The target is a short subunit dehydrogenase, or possibly one domain of it: MNFKDKVVIVTGGGQGIGRCIAQTFASKGAKVVIAEIDDEAGLENEEYIRKNGGEALFVHTDVALEEDVKNMVNKTIETYGKIDILINNAGIGSGGTIYTILSQ

Our starting binder is an antibody Fv: VH: QVQLVQSGAEVKKPGSSVKVSCKVSGGSFLYRVINWVRQAPGQGLEWMGRIIPIYGTTNYAQKFQGRVTITADESTSTAYMELSSLRSEDTAVYYCAREKGVGILDIWGQGTMVTVSS VL: DIQMTQSPSSLSASVGDRVTITCQASQDIDDDLNWYQHKPGKAPNLLISDASTLQTGVPSRFSGSGSGTHFTFTISSLQPEDIATYYCQHGYDPKLLTFGQGTKLEIK

Modelled complex:
């Protein structure tokens, strides 16, 4: 299955499991927004995905801050026109990642 | 399947206002851009404006700035377009359309005929 | 504002003919150009996005090409059901979309 033309947000997408998830979606054709609090990690993953022919956008995001979440959503829609999938990975303890399909 | 269902045809007098609704079902309302486009008899398609429903961010074509208001109601998944100070040249079919991607209008409402006459 | 100029404004062709419509943008819009078919009494129908991407369910006789300021829409073999008005529309500035004037296509 490919994700061509899907717009995917991955919170915590610069590190750990989130980094891998972001790269996997991008490798399957998704436009990936890396919502990450650590600027170095977010920028590094953005560059990695772009170097491998994918589309990615890093957005500095502390998911505990409402203004950061609003900025993440606004930048995603302004840049890619929609949001299809949210991978809610930031702040998840060991045991899993929660995702939501937001659009058809 | 995603559908955009618009309100029914309206007949209006000059100087009044019209408010057309566009209900989104079967898909995302908040995270997709909704555009409004009209066509007067014998004329081409004319873009009027758009809204990003989640925060109510709007942009309007200069021609309609000051007369058009586009809004969104999350609780009913419905966008609205209100056009005020109606004139006979506002007689048109009004469409809402959802974006597939930036500026790409793939899913359209059925259209709403608005007739402005004395 | 980005102006979109279509040519011709109308044309008449026979079934089986190759039909070409052009669209000129007033500035470079990359490939952010979409094509719509509009029949009376129906909503516009997206045929092609981003200059050349054929939409699902659209017959392969329809195609588009171009980038920058000059774009071409082609019907390789005109069919009776292709009678419509065709519009180009840029998506380059999502806050201010514009359509071309339209091209009315008729069958001789």
């Amino acid at each position: 299955m490919n994700f061509k033309d899907k717009v995917v947000i991955v919170t915590g997408g610069g590190q750990g499991i989130g980094r891998c998830i972001a790269q996997t979606f991008a490798s399957k054709g998704a436009k990936v927004v890396i919502a990450e609090i650590d600027d170095e990690a977010g920028l590094e993953n953005e560059e990695y995905i772009r170097k491998n022919g994918g589309e990615a956008l890093f957005v500095h995001t502390d998911v505990a801050l409402e203004e950061d979440v609003k900025n993440m959503v606004n930048k995603t829609i302004e840049t890619y026109g929609k949001i299809d999938i949210l991978i809610n990975n930031a702040g998840i303890g060991s045991g899993g990642t929660i995702y939501t399909i937001l659009s058809q | 399947q995603v559908q955009l269902v618009q309100s029914g045809a309206e007949v209006k007098k000059p100087g009044s206002s019209v408010k057309v609704s566009c209900k989104v079902s079967g898909g995302s309302f908040l995270y997709r851009v909704i555009n409004w486009v009209r066509q007067a008899p014998g004329q081409g398609l004319e873009w009027m404006g758009r809204i990003i429903p989640i925060y109510g961010t709007t942009n309007y074509a200069q021609k309609f700035q000051g007369r058009v208001t586009i809004t969104a109601d999350e609780s009913t998944s419905t966008a609205y377009m209100e056009l005020s100070s109606l004139r006979s040249e506002d007689t048109a079919v009004y469409y809402c359309a959802r974006e597939k991607g930036v500026g790409i209008l793939d899913i359209w409402g059925q259209g709403t005929m608005v007739t402005v006459s004395s | 504002d980005i102006q979109m100029t279509q040519s011709p404004s109308s044309l008449s062709a026979s079934v089986g003919d190759r039909v070409t419509i052009t669209c000129q943008a007033s500035q470079d819009i990359d490939d952010d150009l979409n094509w719509y078919q509009h029949k009376p009494g129906k909503a516009p129908n997206l045929l092609i996005s981003d200059a050349s991407t054929l939409q699902t369910g659209v017959p392969s006789r329809f195609s588009g090409s171009g980038s920058g300021t000059h774009f071409t829409f082609t019907i390789s073999s005109l069919q009776p059901e292709d009678i419509a008005t065709y519009y180009c529309q840029h998506g380059y500035d999502p806050k201010l979309l514009t359509f071309g004037q339209g091209t009315k296509l008729e069958i001789k």

Numbering runs sequentially along each chain. Every structure and outcome here is inferred from a computational prediction, with nothing measured.

The site is a target helix, Lys70 to Tyr80, with the following loop and the target's tail, Leu102 to Gln104. Heavy-chain CDR-H2 lies against the helix, CDR-H1 meets the loop and tail, and CDR-H3 reaches target Tyr80 and Gln104.

## Glutamine at 98

We begin with glutamine in place of heavy-chain Arg98, a CDR-H3 residue that hydrogen-bonds to the backbone of target Gln104. Predicted binding moves downward. No reliable pose emerges; perhaps the shorter, neutral glutamine cannot replace arginine's reach or charge.

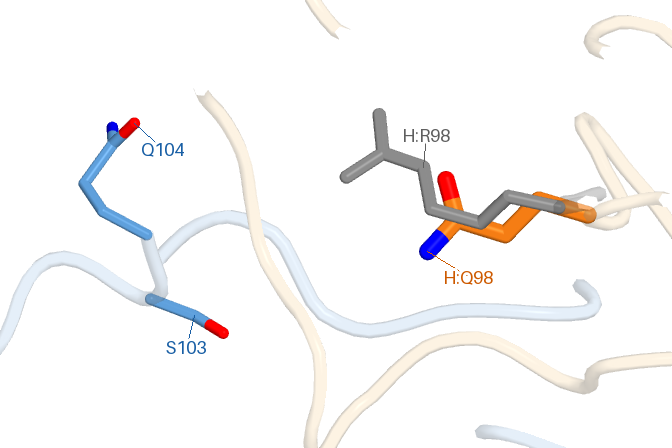
Glutamine (orange) in place of heavy-chain Arg98 (gray), with target Ser103 and Gln104 (blue). Here and below, any dashes link polar atoms that lie close in one sampled model; the description keeps to bonds found in a majority of the models.

## Asparagine at 27

Next comes asparagine in place of heavy-chain Gly27, which grazes target Gln104 from CDR-H1. This mutant is predicted to associate about as readily as the current lead, still our starting design. Asparagine brushes target Leu102, Ser103 and Gln104, probably too lightly to matter, and glycine stays.

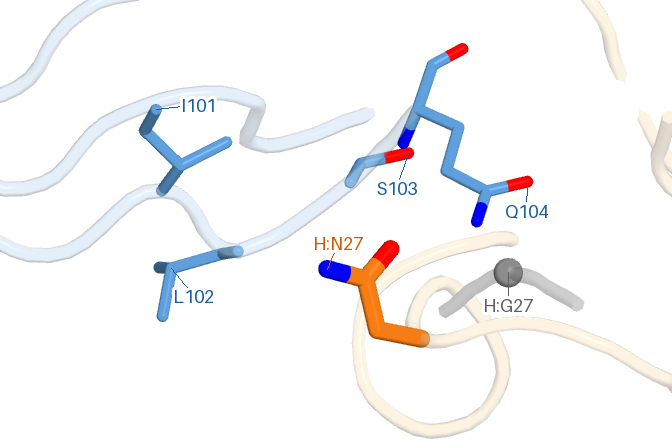
Asparagine in place of heavy-chain Gly27, with target Ile101 through Gln104.

## Proline at 31

Consider proline in place of heavy-chain Tyr31, which makes a backbone-to-backbone hydrogen bond with target Ile83 and rests against target Ile83 and Leu102. Relative to the current lead, predicted affinity is sharply lowered. The complex cannot be placed with confidence. Proline lacks both an amide hydrogen and an aromatic ring, so backbone pairing and packing may both suffer.

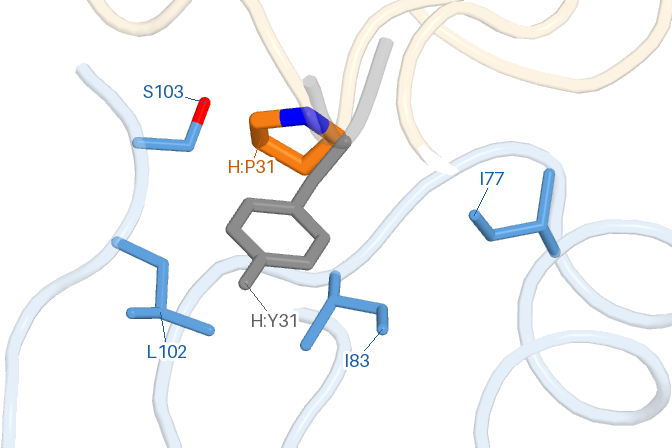
Proline in place of heavy-chain Tyr31, overlaid on the earlier pose, with target Ile77, Ile83, Leu102 and Ser103.

## Proline at 32

Next door, heavy-chain Arg32 forms a salt bridge with target Asp84, hydrogen-bonds to target Ser103, and lies against target Lys82 despite their like charges. Given proline in its place, the binder will likely bind far worse. There is no dependable pose, but proline cannot offer those polar contacts and may distort CDR-H1.

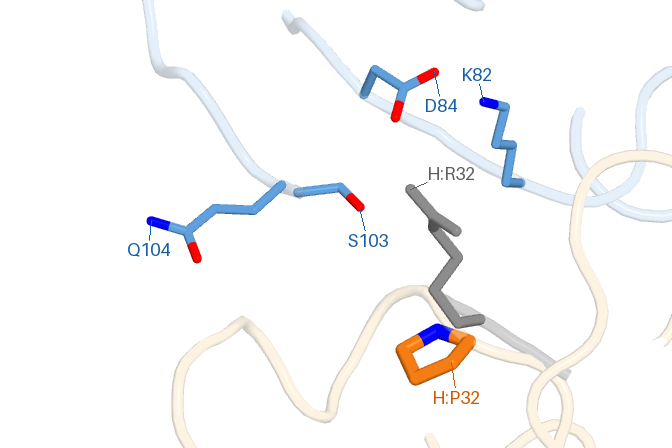
Proline in place of heavy-chain Arg32, overlaid on the earlier pose, with target Lys82, Asp84, Ser103 and Gln104.

## Leucine at 102

In CDR-H3, we have leucine in place of heavy-chain Val102, which leans on target Tyr80. One would expect this mutant to bind about as tightly as the current lead. Leucine spreads across target Thr79, Tyr80 and Gly81, but the extra hydrophobic surface apparently buys nothing, and it is not kept.

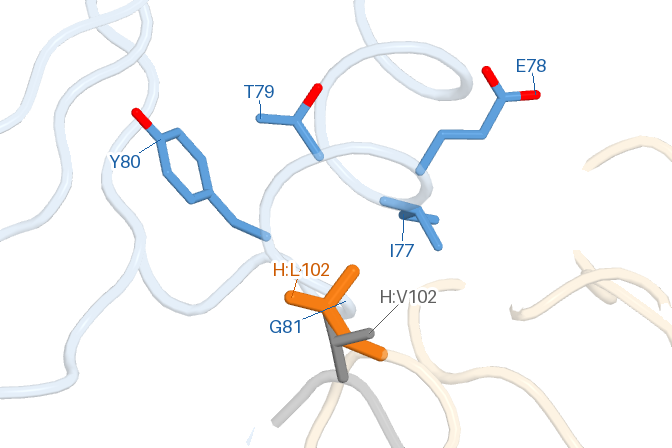
Leucine in place of heavy-chain Val102, with target Ile77 through Gly81.

## Arginine at 102

Now take arginine in place of the same heavy-chain Val102, beside target Tyr80. Predicted binding moves upward, and this mutant becomes the current lead.

Arginine rests on target Thr79, and its backbone hydrogen-bonds to that of target Glu78. Elsewhere, heavy-chain Arg32 gains a hydrogen bond to the backbone of target Gly81 and no longer holds its charge close to target Lys82. Heavy-chain Tyr31 trades target Leu102 for Ile77, heavy-chain Ile52 picks up target Asn74, and heavy-chain Arg98 loses its bond to the tail. The benefit may come from this wider shift toward the helix, since a backbone bond alone does not require arginine.

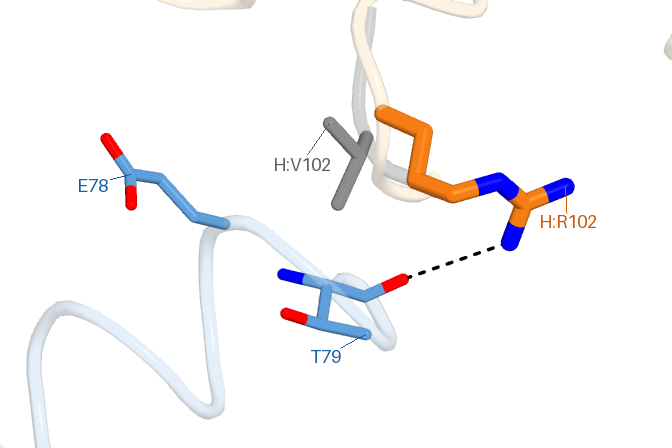
Arginine in place of heavy-chain Val102, the earlier binder overlaid on the new pose, with target Glu78 and Thr79.

## Glutamate at 100

Here is glutamate in place of heavy-chain Lys100, which skims target Tyr80 and Gly81. The mutant is modelled to associate about as readily as the current lead, so lysine stays. Glutamate makes a salt bridge with target Lys82, but the lead's bridge from heavy-chain Arg50 to target Glu78 disappears, and CDR-H1 slips back toward its starting contacts. Gains and losses plausibly cancel.

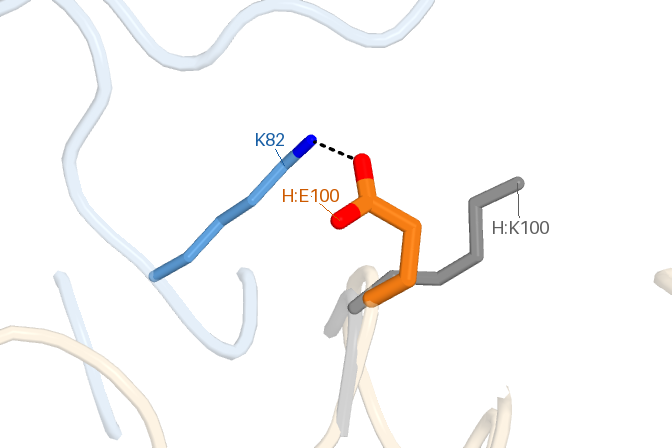
Glutamate in place of heavy-chain Lys100, the earlier binder overlaid on the new pose, with target Lys82.

## Isoleucine at 102

Consider isoleucine in place of heavy-chain Arg102, the partner of target Glu78 and Thr79. Computed affinity falls far below the current lead's. Isoleucine covers target Thr79 through Gly81, but target Glu78 loses both the backbone bond and its bridge to heavy-chain Arg50, while heavy-chain Arg32 again crowds target Lys82. Like valine and leucine, isoleucine seems not to support the arrangement that arginine allows.

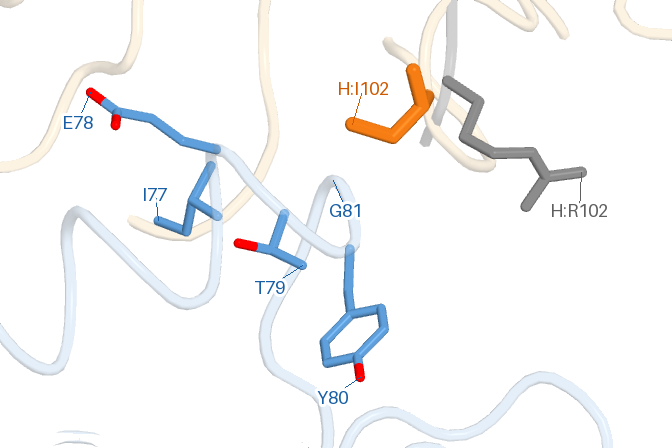
Isoleucine in place of heavy-chain Arg102, the earlier binder overlaid on the new pose, with target Ile77 through Gly81.

## Tyrosine at 54

Over in CDR-H2, heavy-chain Ile54 now only brushes target Val73, Asn74 and Ile77. With tyrosine in its place, the binder is predicted to bind far worse. No convincing pose appears; there may be too little room against the helix for a ring.

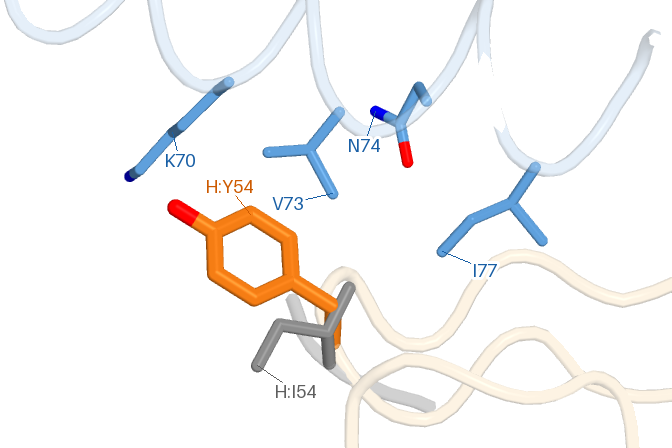
Tyrosine in place of heavy-chain Ile54, with target Lys70, Val73, Asn74 and Ile77.

## Serine at 55

Next is serine in place of heavy-chain Tyr55, which lies across target Lys70 and Val73. One would expect weaker binding than with the current lead. Serine hydrogen-bonds to target Asn74, but that apparently cannot repay the lost packing, and the bridge from heavy-chain Arg50 to target Glu78 goes too.

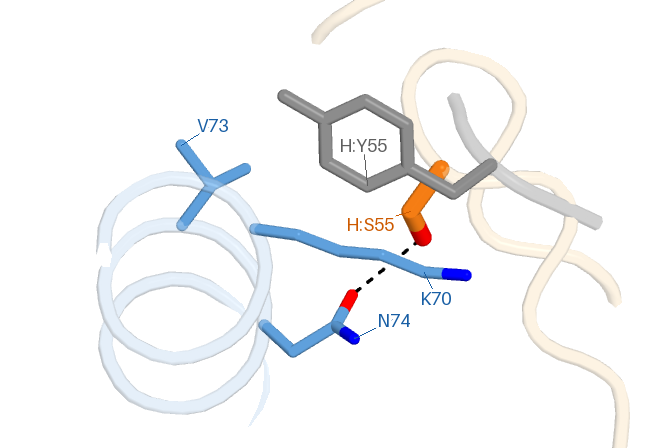
Serine in place of heavy-chain Tyr55, with target Lys70, Val73 and Asn74.

## Serine at 32

We return to CDR-H1 with serine in place of heavy-chain Arg32, which now bonds to the backbone of target Gly81 and rests on target Lys82. Predicted binding drops steeply, leaving no trustworthy pose. Serine is probably too short for those contacts, which suggests that proline's cost here also involved losing the arginine side chain.

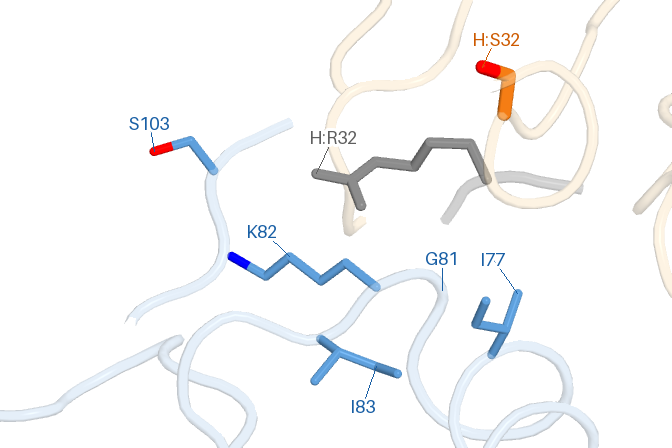
Serine in place of heavy-chain Arg32, with target Ile77, Gly81, Lys82, Ile83 and Ser103.

## Alanine at 55

Now we have alanine in place of heavy-chain Tyr55, the ring against target Lys70 and Val73. This mutant is predicted to associate far less readily than the current lead. Its pose is uncertain, but alanine offers neither tyrosine's broad surface nor serine's hydroxyl, which may explain the size of the loss.

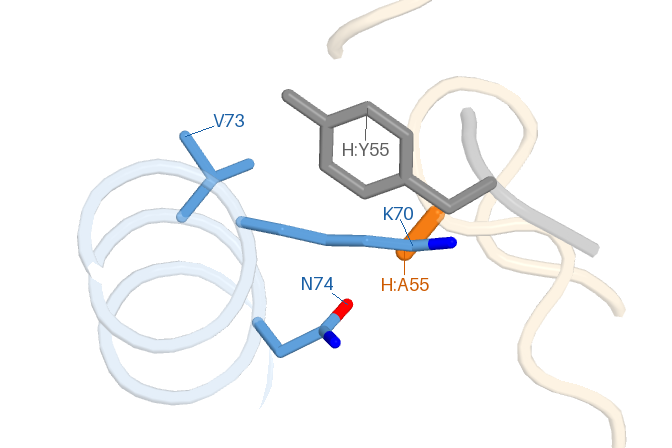
Alanine in place of heavy-chain Tyr55, with target Lys70, Val73 and Asn74.

## Aspartate at 28

Consider aspartate in place of heavy-chain Ser28, a CDR-H1 residue that now just grazes target Gln104. Predicted affinity is raised, and this becomes the current lead, retaining heavy-chain Arg102. Aspartate makes no persistent contact with the target, so the contacts do not explain the gain.

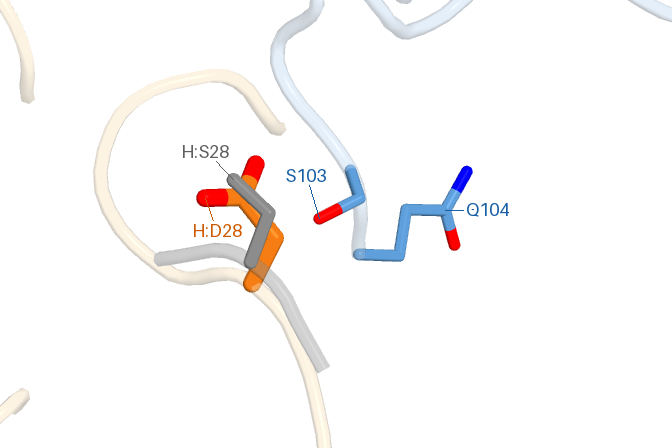
Aspartate in place of heavy-chain Ser28, with target Ser103 and Gln104.

## Tyrosine at 33

Further along CDR-H1, heavy-chain Val33 lightly touches target Ile77. If the binder is given tyrosine in its place, it is expected to bind far worse. We get no settled pose. As at heavy-chain position 54, a light contact may not mean room for a ring.

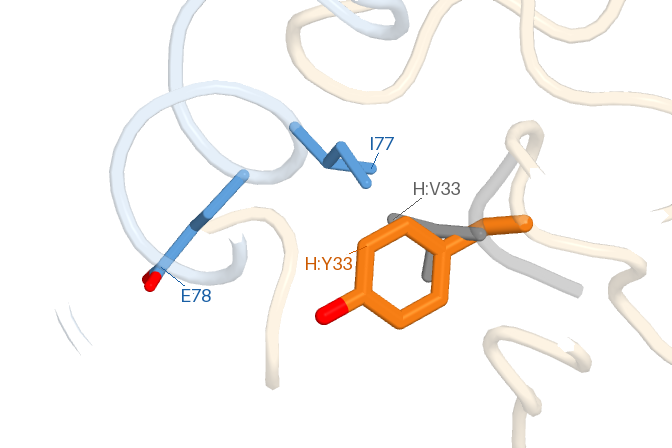
Tyrosine in place of heavy-chain Val33, with target Ile77 and Glu78.

## Isoleucine at 55

Take isoleucine in place of heavy-chain Tyr55, still lying on target Lys70 and Val73. One would expect much weaker binding than with the current lead. The pose is unresolved, but alongside serine and alanine, this suggests that tyrosine's flat ring, perhaps with its hydroxyl, matters more than hydrophobicity alone.

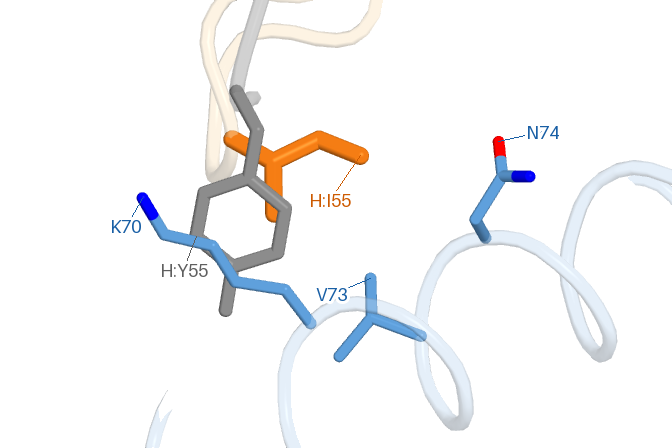
Isoleucine in place of heavy-chain Tyr55, with target Lys70, Val73 and Asn74.

## What the target wants

The best design carries heavy-chain Asp28 and Arg102: VH: QVQLVQSGAEVKKPGSSVKVSCKVSGGDFLYRVINWVRQAPGQGLEWMGRIIPIYGTTNYAQKFQGRVTITADESTSTAYMELSSLRSEDTAVYYCAREKGRGILDIWGQGTMVTVSS VL: DIQMTQSPSSLSASVGDRVTITCQASQDIDDDLNWYQHKPGKAPNLLISDASTLQTGVPSRFSGSGSGTHFTFTISSLQPEDIATYYCQHGYDPKLLTFGQGTKLEIK

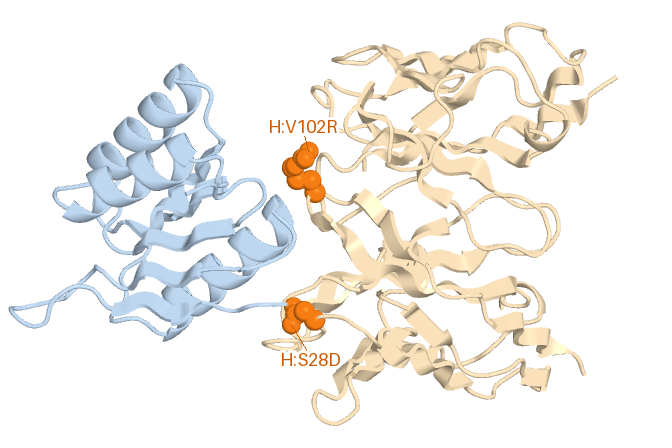
The final complex, with the target pale blue, the binder pale orange, and heavy-chain Asp28 and Arg102 as orange spheres.

Its predicted binding is far better than the starting design's, though the modelled interface is only moderately confident. Target Glu78 is a hub, forming salt bridges with heavy-chain Arg50 and light-chain Lys95, touching light-chain Pro94, and pairing backbones with heavy-chain Arg102. Along the helix, heavy-chain Ile52 covers target Asn74 and Ile77, and heavy-chain Thr57 hydrogen-bonds to that asparagine. Of these binder positions, only 102 is tested by mutation.

On the heavy chain, the predictions favor arginine over aliphatic residues at 102, tyrosine at 55 against target Lys70 and Val73, tyrosine at 31 against target Ile77 and Ile83, and arginine at 32 reaching target Gly81 and Lys82. They also favor aspartate at 28, for reasons that remain unclear. They argue against proline at 31 or 32, smaller side chains at 32 or 55, glutamine at 98, and bulky tyrosine where Val33 and Ile54 face the target helix.